Client: The target is a BolA-like protein from leotiomyceta, possibly a single domain of it, and the binder is an 84-residue minibinder.

Target: MWKQETFYIQKSHENADHHKPDYLNDAESAIWDKLVTAFSPTELMVQDISGGCGSMYGIEIASEKFRGAGMLKQQRMVNAVLSGEMKSWHGVQLRTRTPE

Starting design: SKLERFIMKMKKLAKELIKEFKLKRVDVEYDPDDETLFLAVMVDSKDGDVIYFWFNVPKKYFSDAEYFKKLKKMAKEEIKKAQQ

Folding the sequences together gives this model.
């Protein structure tokens, strides 16, 4: 469900590191900014998937900085950037990719 | 210690999740800087993607049976969704 809305918005003409969605709430916006700063991603989606409670987030991210890193390391790289925020979460659903 | 006992509970849960859902990998990780345990679950989705779930257990919950029940329930629900 949220994947369809995210794909629509991601295809709105520019890569994610240059085009921040208007619909992000404050928490999603803060996460977005940190990930853009750290990874300069070509694709980025950030969404509260806990029904607005702020306790669980879905993240999809594609970045050239992941190239050469295995899946576990890519996910640990994201986790390290978000460690402060993750203290207050129940969890995160994360998909990482290296750009084509 | 409290930490060691809770790690063992989480490792038991990790083995249970692997067996029940036929997962390749579930890890229990500890971050000493934040004093937080993580249940890290790798799921192959129906779409061919690999989805990674991190479920956090801060120190204040290390002997909290209610929080552990919630963690187990939440982990199973998210794994089921990812496999469908």
């Amino acid at each position: 469900m949220w994947k369809q809305e995210t794909f629509y918005i991601q295809k709105s003409h520019e890569n994610a590191d240059h085009h921040k969605p208007d619909y992000l709430n404050d928490a999603e916006s803060a996460i977005w900014d940190k990930l853009v700063t750290a990874f300069s991603p070509t694709e980025l989606m950030v969404q509260d998937i806990s029904g607005g409670c702020g306790s669980m987030y879905g993240i999809e991210i594609a970045s050239e900085k992941f190239r050469g890193a295995g899946m576990l390391k890519q996910q640990r790289m994201v986790n390290a950037v978000l460690s402060g925020e993750m203290k207050s979460w129940h969890g995160v659903q994360l998909r990482t990719r290296t750009p084509e | 210690s409290k930490l060691e006992r809770f790690i063992m509970k989480m490792k038991k849960l990790a083995k249970e999740l692997i067996k029940e859902f036929k997962l390749k990998r579930v890890d229990v990780e500890y971050d000493p800087d934040d004093e937080t345990l993580f249940l890290a679950v790798m799921v192959d989705s129906k779409d061919g993607d690999v989805i990674y779930f991190w479920f956090n257990v801060p120190k204040k919950y290390f002997s909290d049976a209610e929080y552990f029940k919630k963690l187990k329930k939440m982990a199973k629900e998210e794994i089921k969704k990812a496999q469908q």

How does the binder sit?

Consultant: All structures and binding effects here are computed, not measured in a laboratory. The binder's third strand pairs with a target strand, making backbone hydrogen bonds from Tyr52 to target Leu94 and from Trp54 to target Val92. Those side chains reach toward a target helix. Around them, binder Glu29, Asp34 and Asp49 form salt bridges with target Arg76, Lys87 and Arg95, respectively.

Client: The first round combines Y52Q and F55L. Tyr52 lies against target Leu72 and Gln75, and Phe55 against target Met56. Tell me whether this affects binding.

Consultant: It seems to: predicted binding weakens, and the binder has no reliable placement. Losing two aromatic rings probably removes useful hydrophobic surface, though neither edit can be singled out.

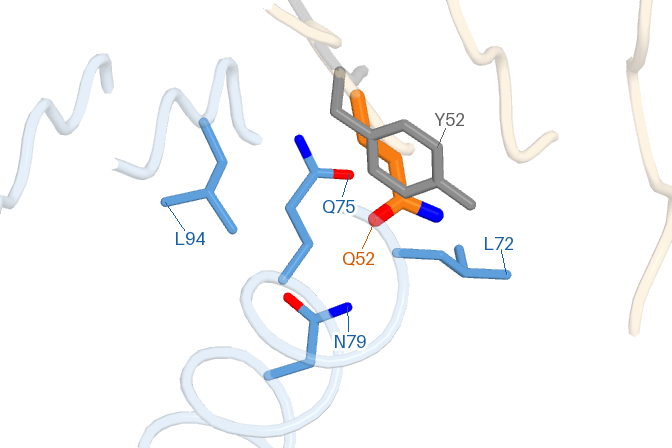
Y52Q near target Leu72, Gln75, Asn79 and Leu94, with the old side chain gray, the new one orange and target residues blue. Dashes in these pictures mark polar contacts in a single prediction; some don't hold up in repeat predictions, and the text doesn't count them.

Client: Next is D34E, at the loop aspartate paired with target Lys87. Does the binder bind better?

Consultant: No, about the same in the prediction. Glu34 touches target Ser83 instead, so the Lys87 salt bridge looks dispensable. The starting design stays the parent.

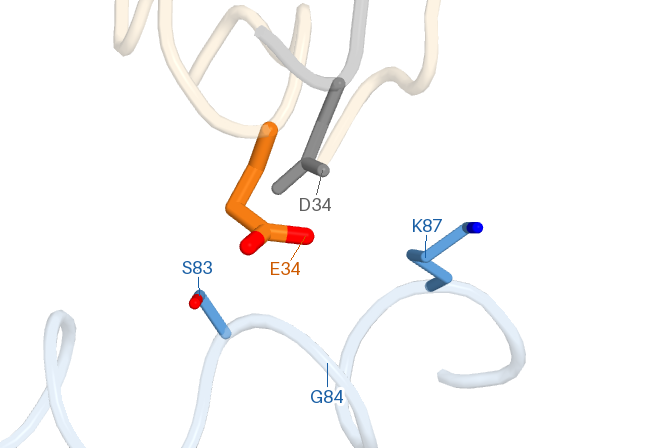
D34E with target Ser83, Gly84 and Lys87.

Client: Y52R replaces the tyrosine beside target Leu72 and Gln75, and Y67H changes a second-helix residue that grazes target His90. Stronger or weaker than the parent?

Consultant: Weaker, as modelled, with no dependable pose. A charge may fit poorly beside Leu72, but Y67H could also contribute.

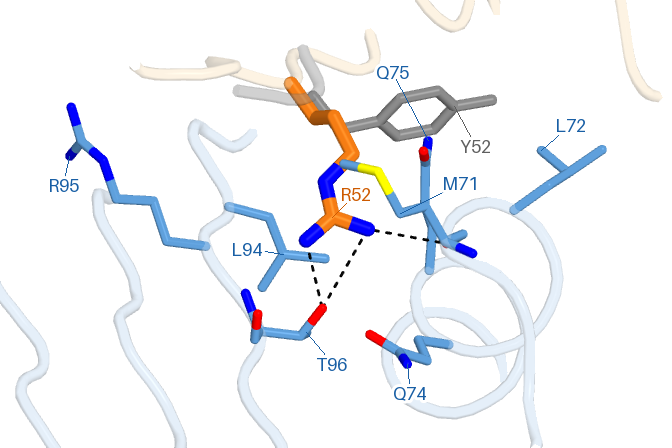
Y52R amid target residues including Met71, Leu72, Gln75 and Leu94.

Client: Y52W changes that same tyrosine alone. Is it going to bind worse?

Consultant: No, it is predicted to bind far better, and it becomes the parent. Trp52 keeps the old contacts and reaches target Met71, while binder Trp54 gains contact with target Leu72 and a hydrogen bond to Gln75. The broad, mostly nonpolar indole probably suits this hydrophobic patch.

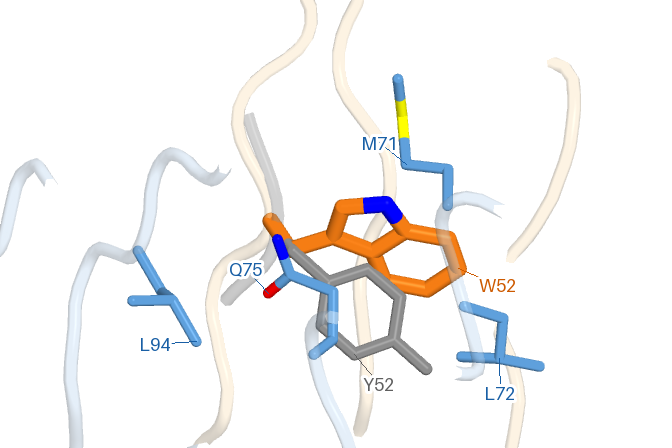
Y52W with target Met71, Leu72, Gln75 and Leu94.

Client: Val43, in the binder's second strand, has no lasting target contact. Tell me whether V43M affects binding.

Consultant: It seems to: computed binding weakens sharply. Met43 makes no lasting contact either, so the interface doesn't explain it. The longer side chain may disturb the binder's own fold.

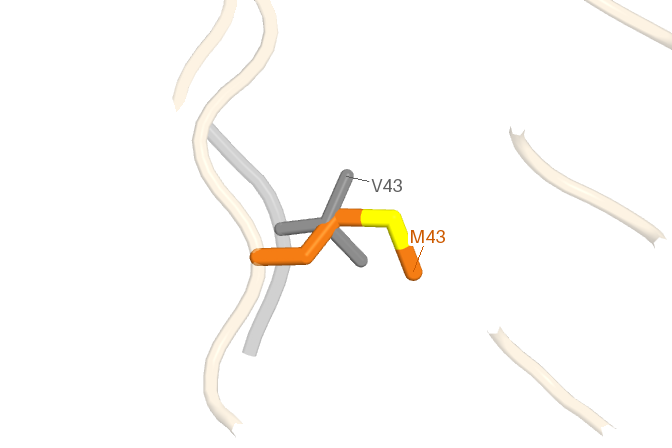
V43M, with no target residue close enough to draw.

Client: D49R replaces the aspartate paired with target Arg95. Does the binder bind better?

Consultant: No, far worse by prediction. Arg49 lies against Arg95, so a salt bridge gives way to neighboring positive charges, which probably repel.

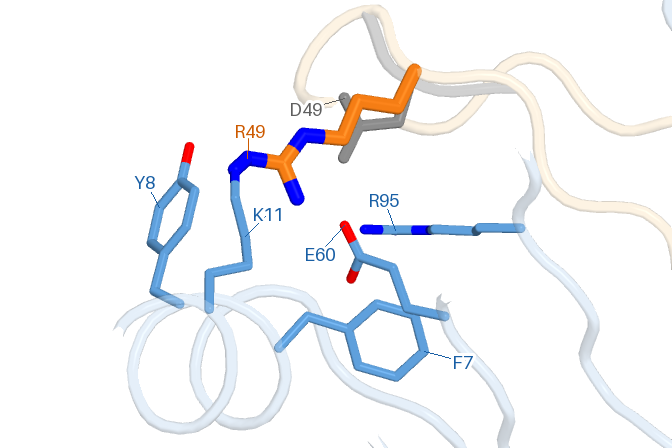
D49R, with the old binder laid onto the new pose, near target residues including Lys11, Glu60 and Arg95.

Client: Ile51 rests against target Gln93 and Arg95. Is the I51V variant stronger or weaker?

Consultant: Stronger in the model, and it is carried forward. Val51 keeps both contacts, and binder Asp49 now also nestles against Arg95. Valine suits a strand, and its smaller size may leave that charge pair more room.

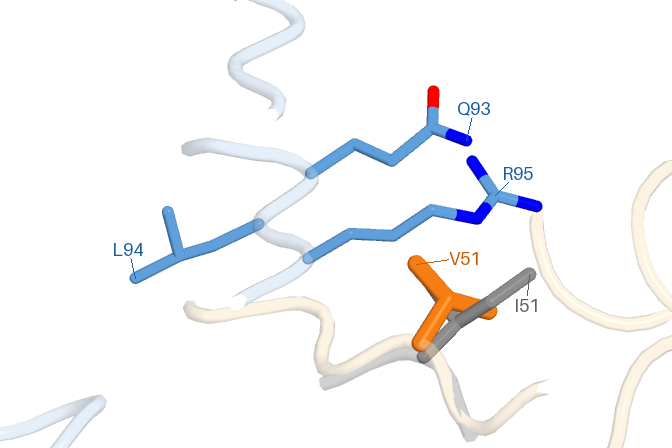
I51V with target Gln93, Leu94 and Arg95.

Client: Now W52S with Y67A. Trp52 covers target Met71, Leu72 and Gln75, and Tyr67 brushes target His90. Is this going to bind worse?

Consultant: Yes, much worse, as computed. Ser52 hydrogen-bonds to target Gln75 and the Leu94 backbone but abandons Met71 and Leu72, while Ala67 only skims target Trp89. The binder shifts, losing its Lys87 salt bridge and the bond from Trp54 to Gln75. Polar bonds probably cannot replace the ring's coverage, though Y67A may share the cost.

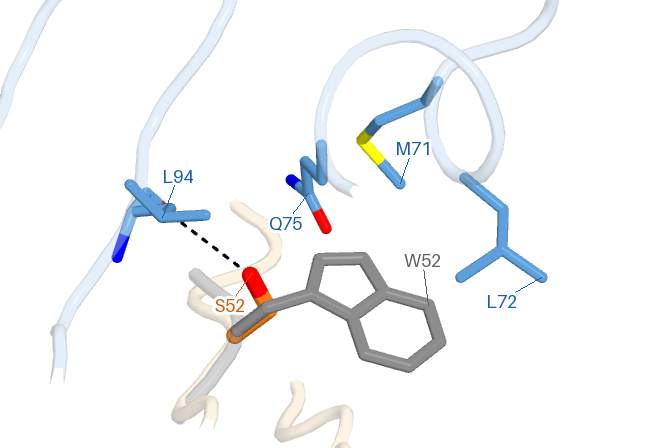
W52S with target Met71, Leu72, Gln75 and Leu94.

Client: F55A changes the residue against target Met56, and Y67N the one at the edge of target His90. Tell me whether they affect binding.

Consultant: They seem to: predicted binding falls steeply, and no trustworthy pose emerges. The two rings may support the binder's fold as well as its interface, but their effects can't be separated.

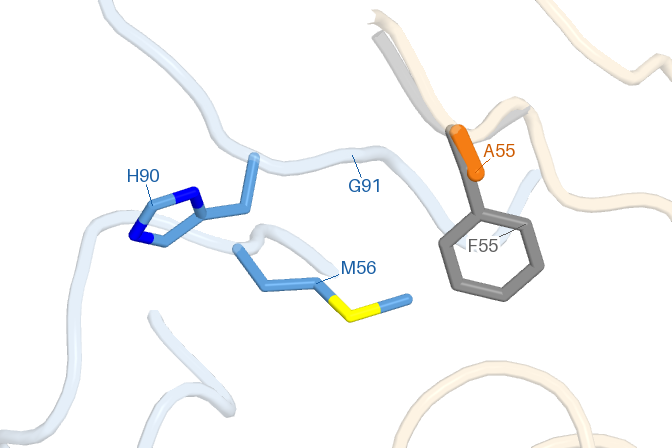
F55A, laid onto the earlier design's pose, with target Met56, His90 and Gly91.

Client: This round has W54Y and F55I. Trp54 touches target Leu72, Gln75, Asn79 and Val92, hydrogen-bonding to Gln75, while Phe55 meets target Met56. Does the binder bind better?

Consultant: No, it is expected to bind far worse, and its placement is uncertain. Tyrosine may not span the space between the target's helix and strand as tryptophan does, though F55I could matter as much.

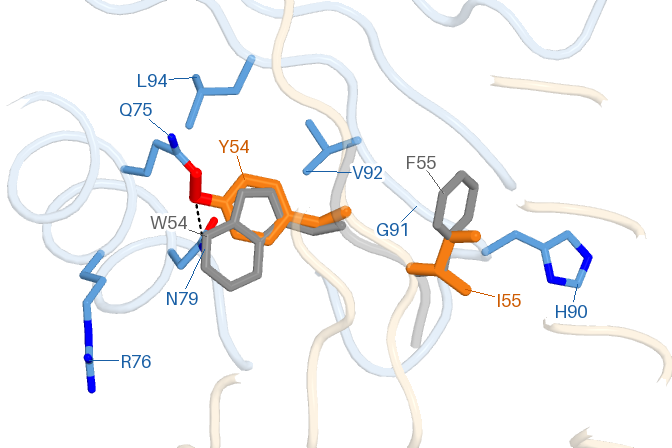
W54Y and F55I near target residues including Gln75, Asn79, His90 and Val92.

Client: Phe53 lies over target Met56 and Gln93. Is the F53E variant stronger or weaker?

Consultant: Weaker, by prediction. Glu53 gains a hydrogen bond to Gln93 but leaves Met56, and binder Asp49 sits less snugly against target Arg95. The ring's contact with methionine seems worth more than the new bond.

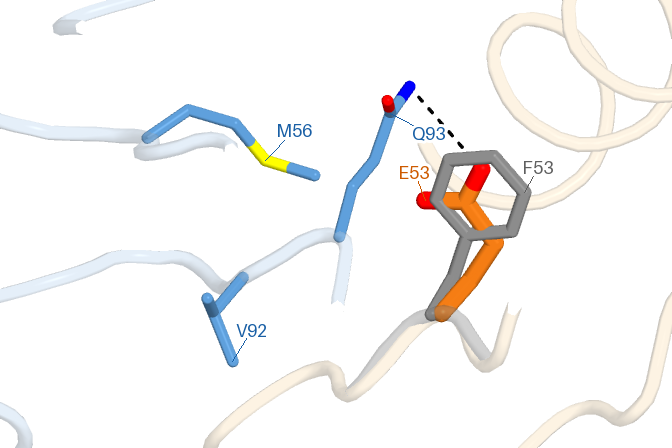
F53E with target Met56, Val92 and Gln93.

Client: D34H changes the partner of target Lys87, and W52F the ring on target Met71, Leu72 and Gln75. Is this variant going to bind worse?

Consultant: No, about equally in the model, so the parent stays. Phe52 keeps those contacts. His34 trades the salt bridge for contact with target Ser83 and Gly84, binder Asp31 hydrogen-bonds to Ser83, and binder Phe38 meets target Met86. Phenylalanine may be adequate, or these gains may hide a cost.

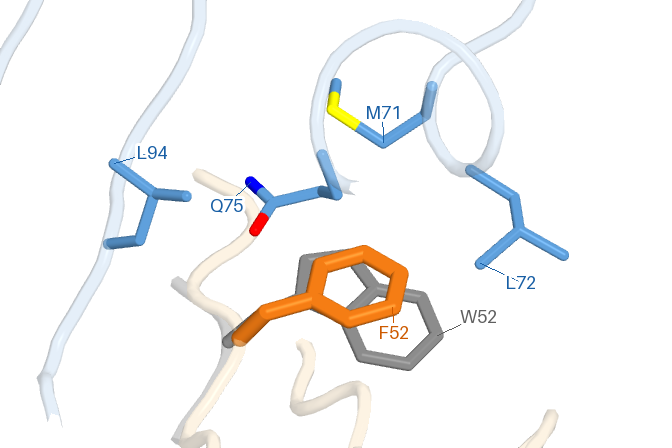
W52F with target Met71, Leu72, Gln75 and Leu94.

Client: Glu29, in the first strand, forms a salt bridge with target Arg76. Tell me whether E29L affects binding.

Consultant: It seems to: modelled binding weakens. Leu29 touches Arg76 but cannot balance its charge, the likely cost. Binder Phe53 also slips off target Met56.

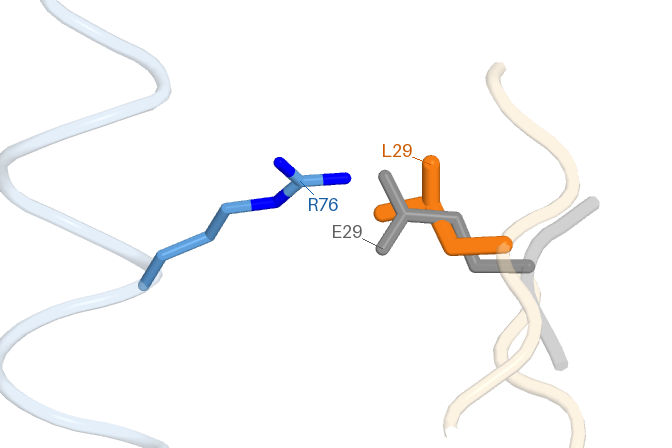
E29L with target Arg76.

Client: Now W52F with F53L. Trp52 covers the target's Met71 and Leu72 patch, and Phe53 its Met56 and Gln93. Does the binder bind better?

Consultant: No, worse, as predicted. Phe52 holds the patch, but Leu53 loses Met56, and binder Asp49 loses its salt bridge to target Arg95. The echo of F53E suggests position 53 needs its ring, though W52F may contribute.

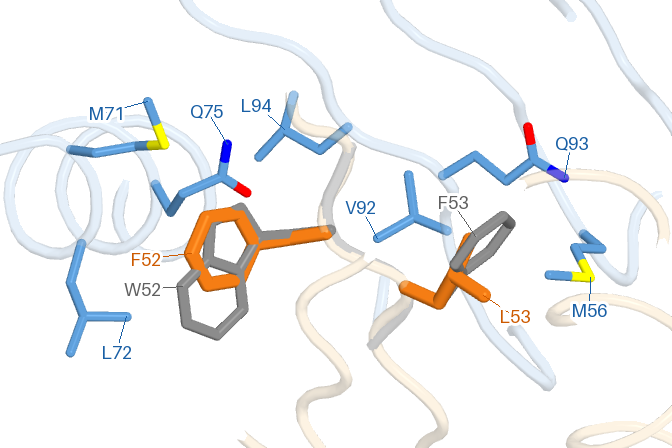
W52F and F53L near target residues including Met56, Met71, Leu72 and Gln93.

Client: D33A is in a loop and A82V in the second helix, and neither old residue has a steady target contact. Stronger or weaker?

Consultant: Stronger, as computed, and both edits join the parent. Ala33 makes no steady contact, and Val82 only brushes target Met1 and Gln93. That hardly explains the gain, and neither edit can be credited alone.

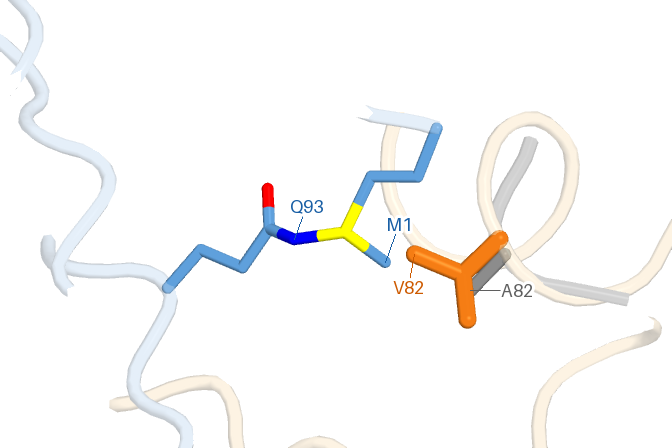
A82V with target Met1 and Gln93.

Client: Next, D47K with N56P. Asp47 is a loop residue without lasting target contact. Asn56 hydrogen-bonds to the backbone of target Met86, Trp89 and His90. Is this going to bind worse?

Consultant: No, better in the prediction, and both are kept. Lys47 has no lasting contact either. Pro56 gives up the hydrogen bonds and settles against target Met86, Lys87 and His90. Binder Trp54 picks up Met86 and Asp34 bonds to target Ser83, while Phe55 leaves target Met56. Proline may fit this loop and stiffen the strand's end, but D47K's share is unknown.

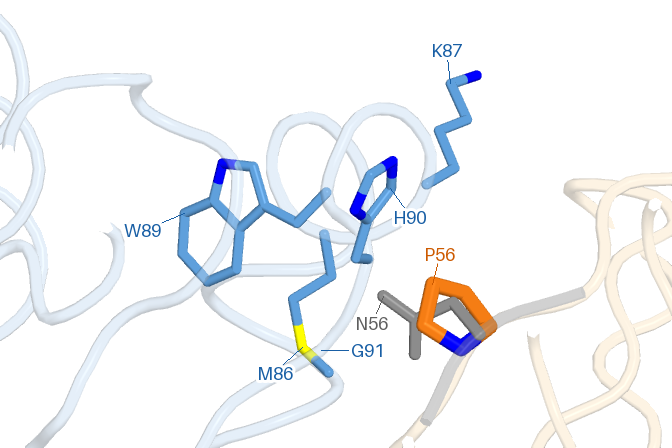
N56P with target Met86, Lys87, Trp89, His90 and Gly91.

Client: D49Q changes the partner of target Arg95, and W52Y restores tyrosine where tryptophan covers target Met71, Leu72 and Gln75. Tell me whether they affect binding.

Consultant: They seem to: predicted binding weakens greatly. Neutral Gln49 only grazes Arg95, while Tyr52 keeps the same partners. Both the lost salt bridge and the smaller, more polar ring may cost, as D49R and Y52W suggest.

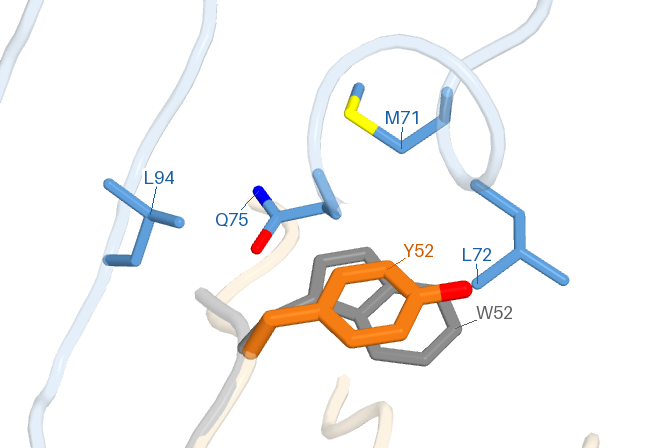
W52Y with target Met71, Leu72, Gln75 and Leu94.

Client: Val51 sits against target Gln93 and Arg95. Does the binder bind better with V51F?

Consultant: No, far worse in the model. Phe51 touches the same residues, but binder Trp54 loses target Leu72. Since valine also outperforms isoleucine, bulk here probably disturbs how the strands meet.

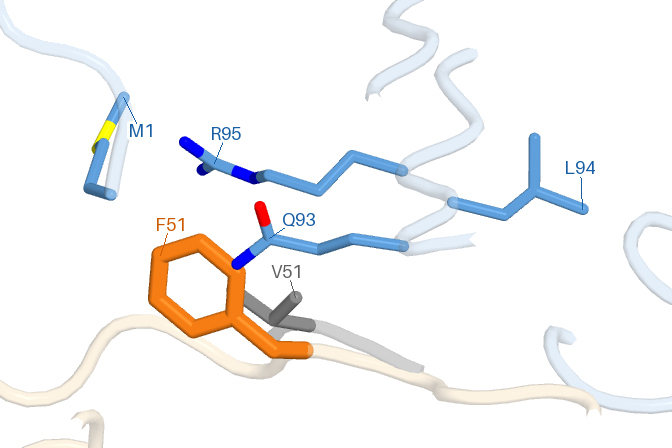
V51F with target Met1, Gln93, Leu94 and Arg95.

Client: Which design comes out best overall?

Consultant: The one carrying D33A, D47K, I51V, Y52W, N56P and A82V. It has a confidently modelled interface and is predicted to bind far better than the start.

Final design: SKLERFIMKMKKLAKELIKEFKLKRVDVEYDPADETLFLAVMVDSKKGDVVWFWFPVPKKYFSDAEYFKKLKKMAKEEIKKVQQ

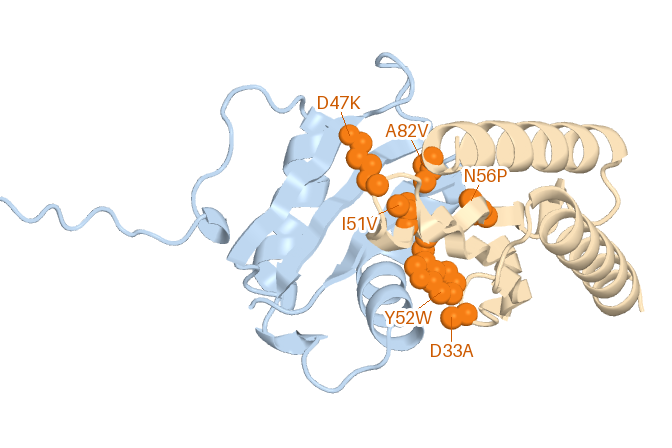
The final complex, with the target pale blue, the binder pale orange and side chains that differ from the start as orange spheres.

Client: So what does this target want from a binder?

Consultant: The predictions favor a strand paired with target Val92 and Leu94 and lined with aromatic rings. Binder position 52 does best with tryptophan over target Met71 and Leu72, though phenylalanine may serve. Phe53 covers target Met56, and Trp54 bridges the target's helix and strand. Position 51 favors small, branched valine, and proline fits at 56, though it appears only alongside D47K. Acids at binder positions 29 and 49 complement target Arg76 and Arg95, while position 34 is more forgiving.

The predictions argue against small or strongly polar residues at 52, losing the ring at 53, bulk at 51, positive charge facing target Arg95, and methionine at binder position 43. They also favor leaving binder Trp54, Phe55 and Tyr67 alone, although the evidence there comes only from paired edits.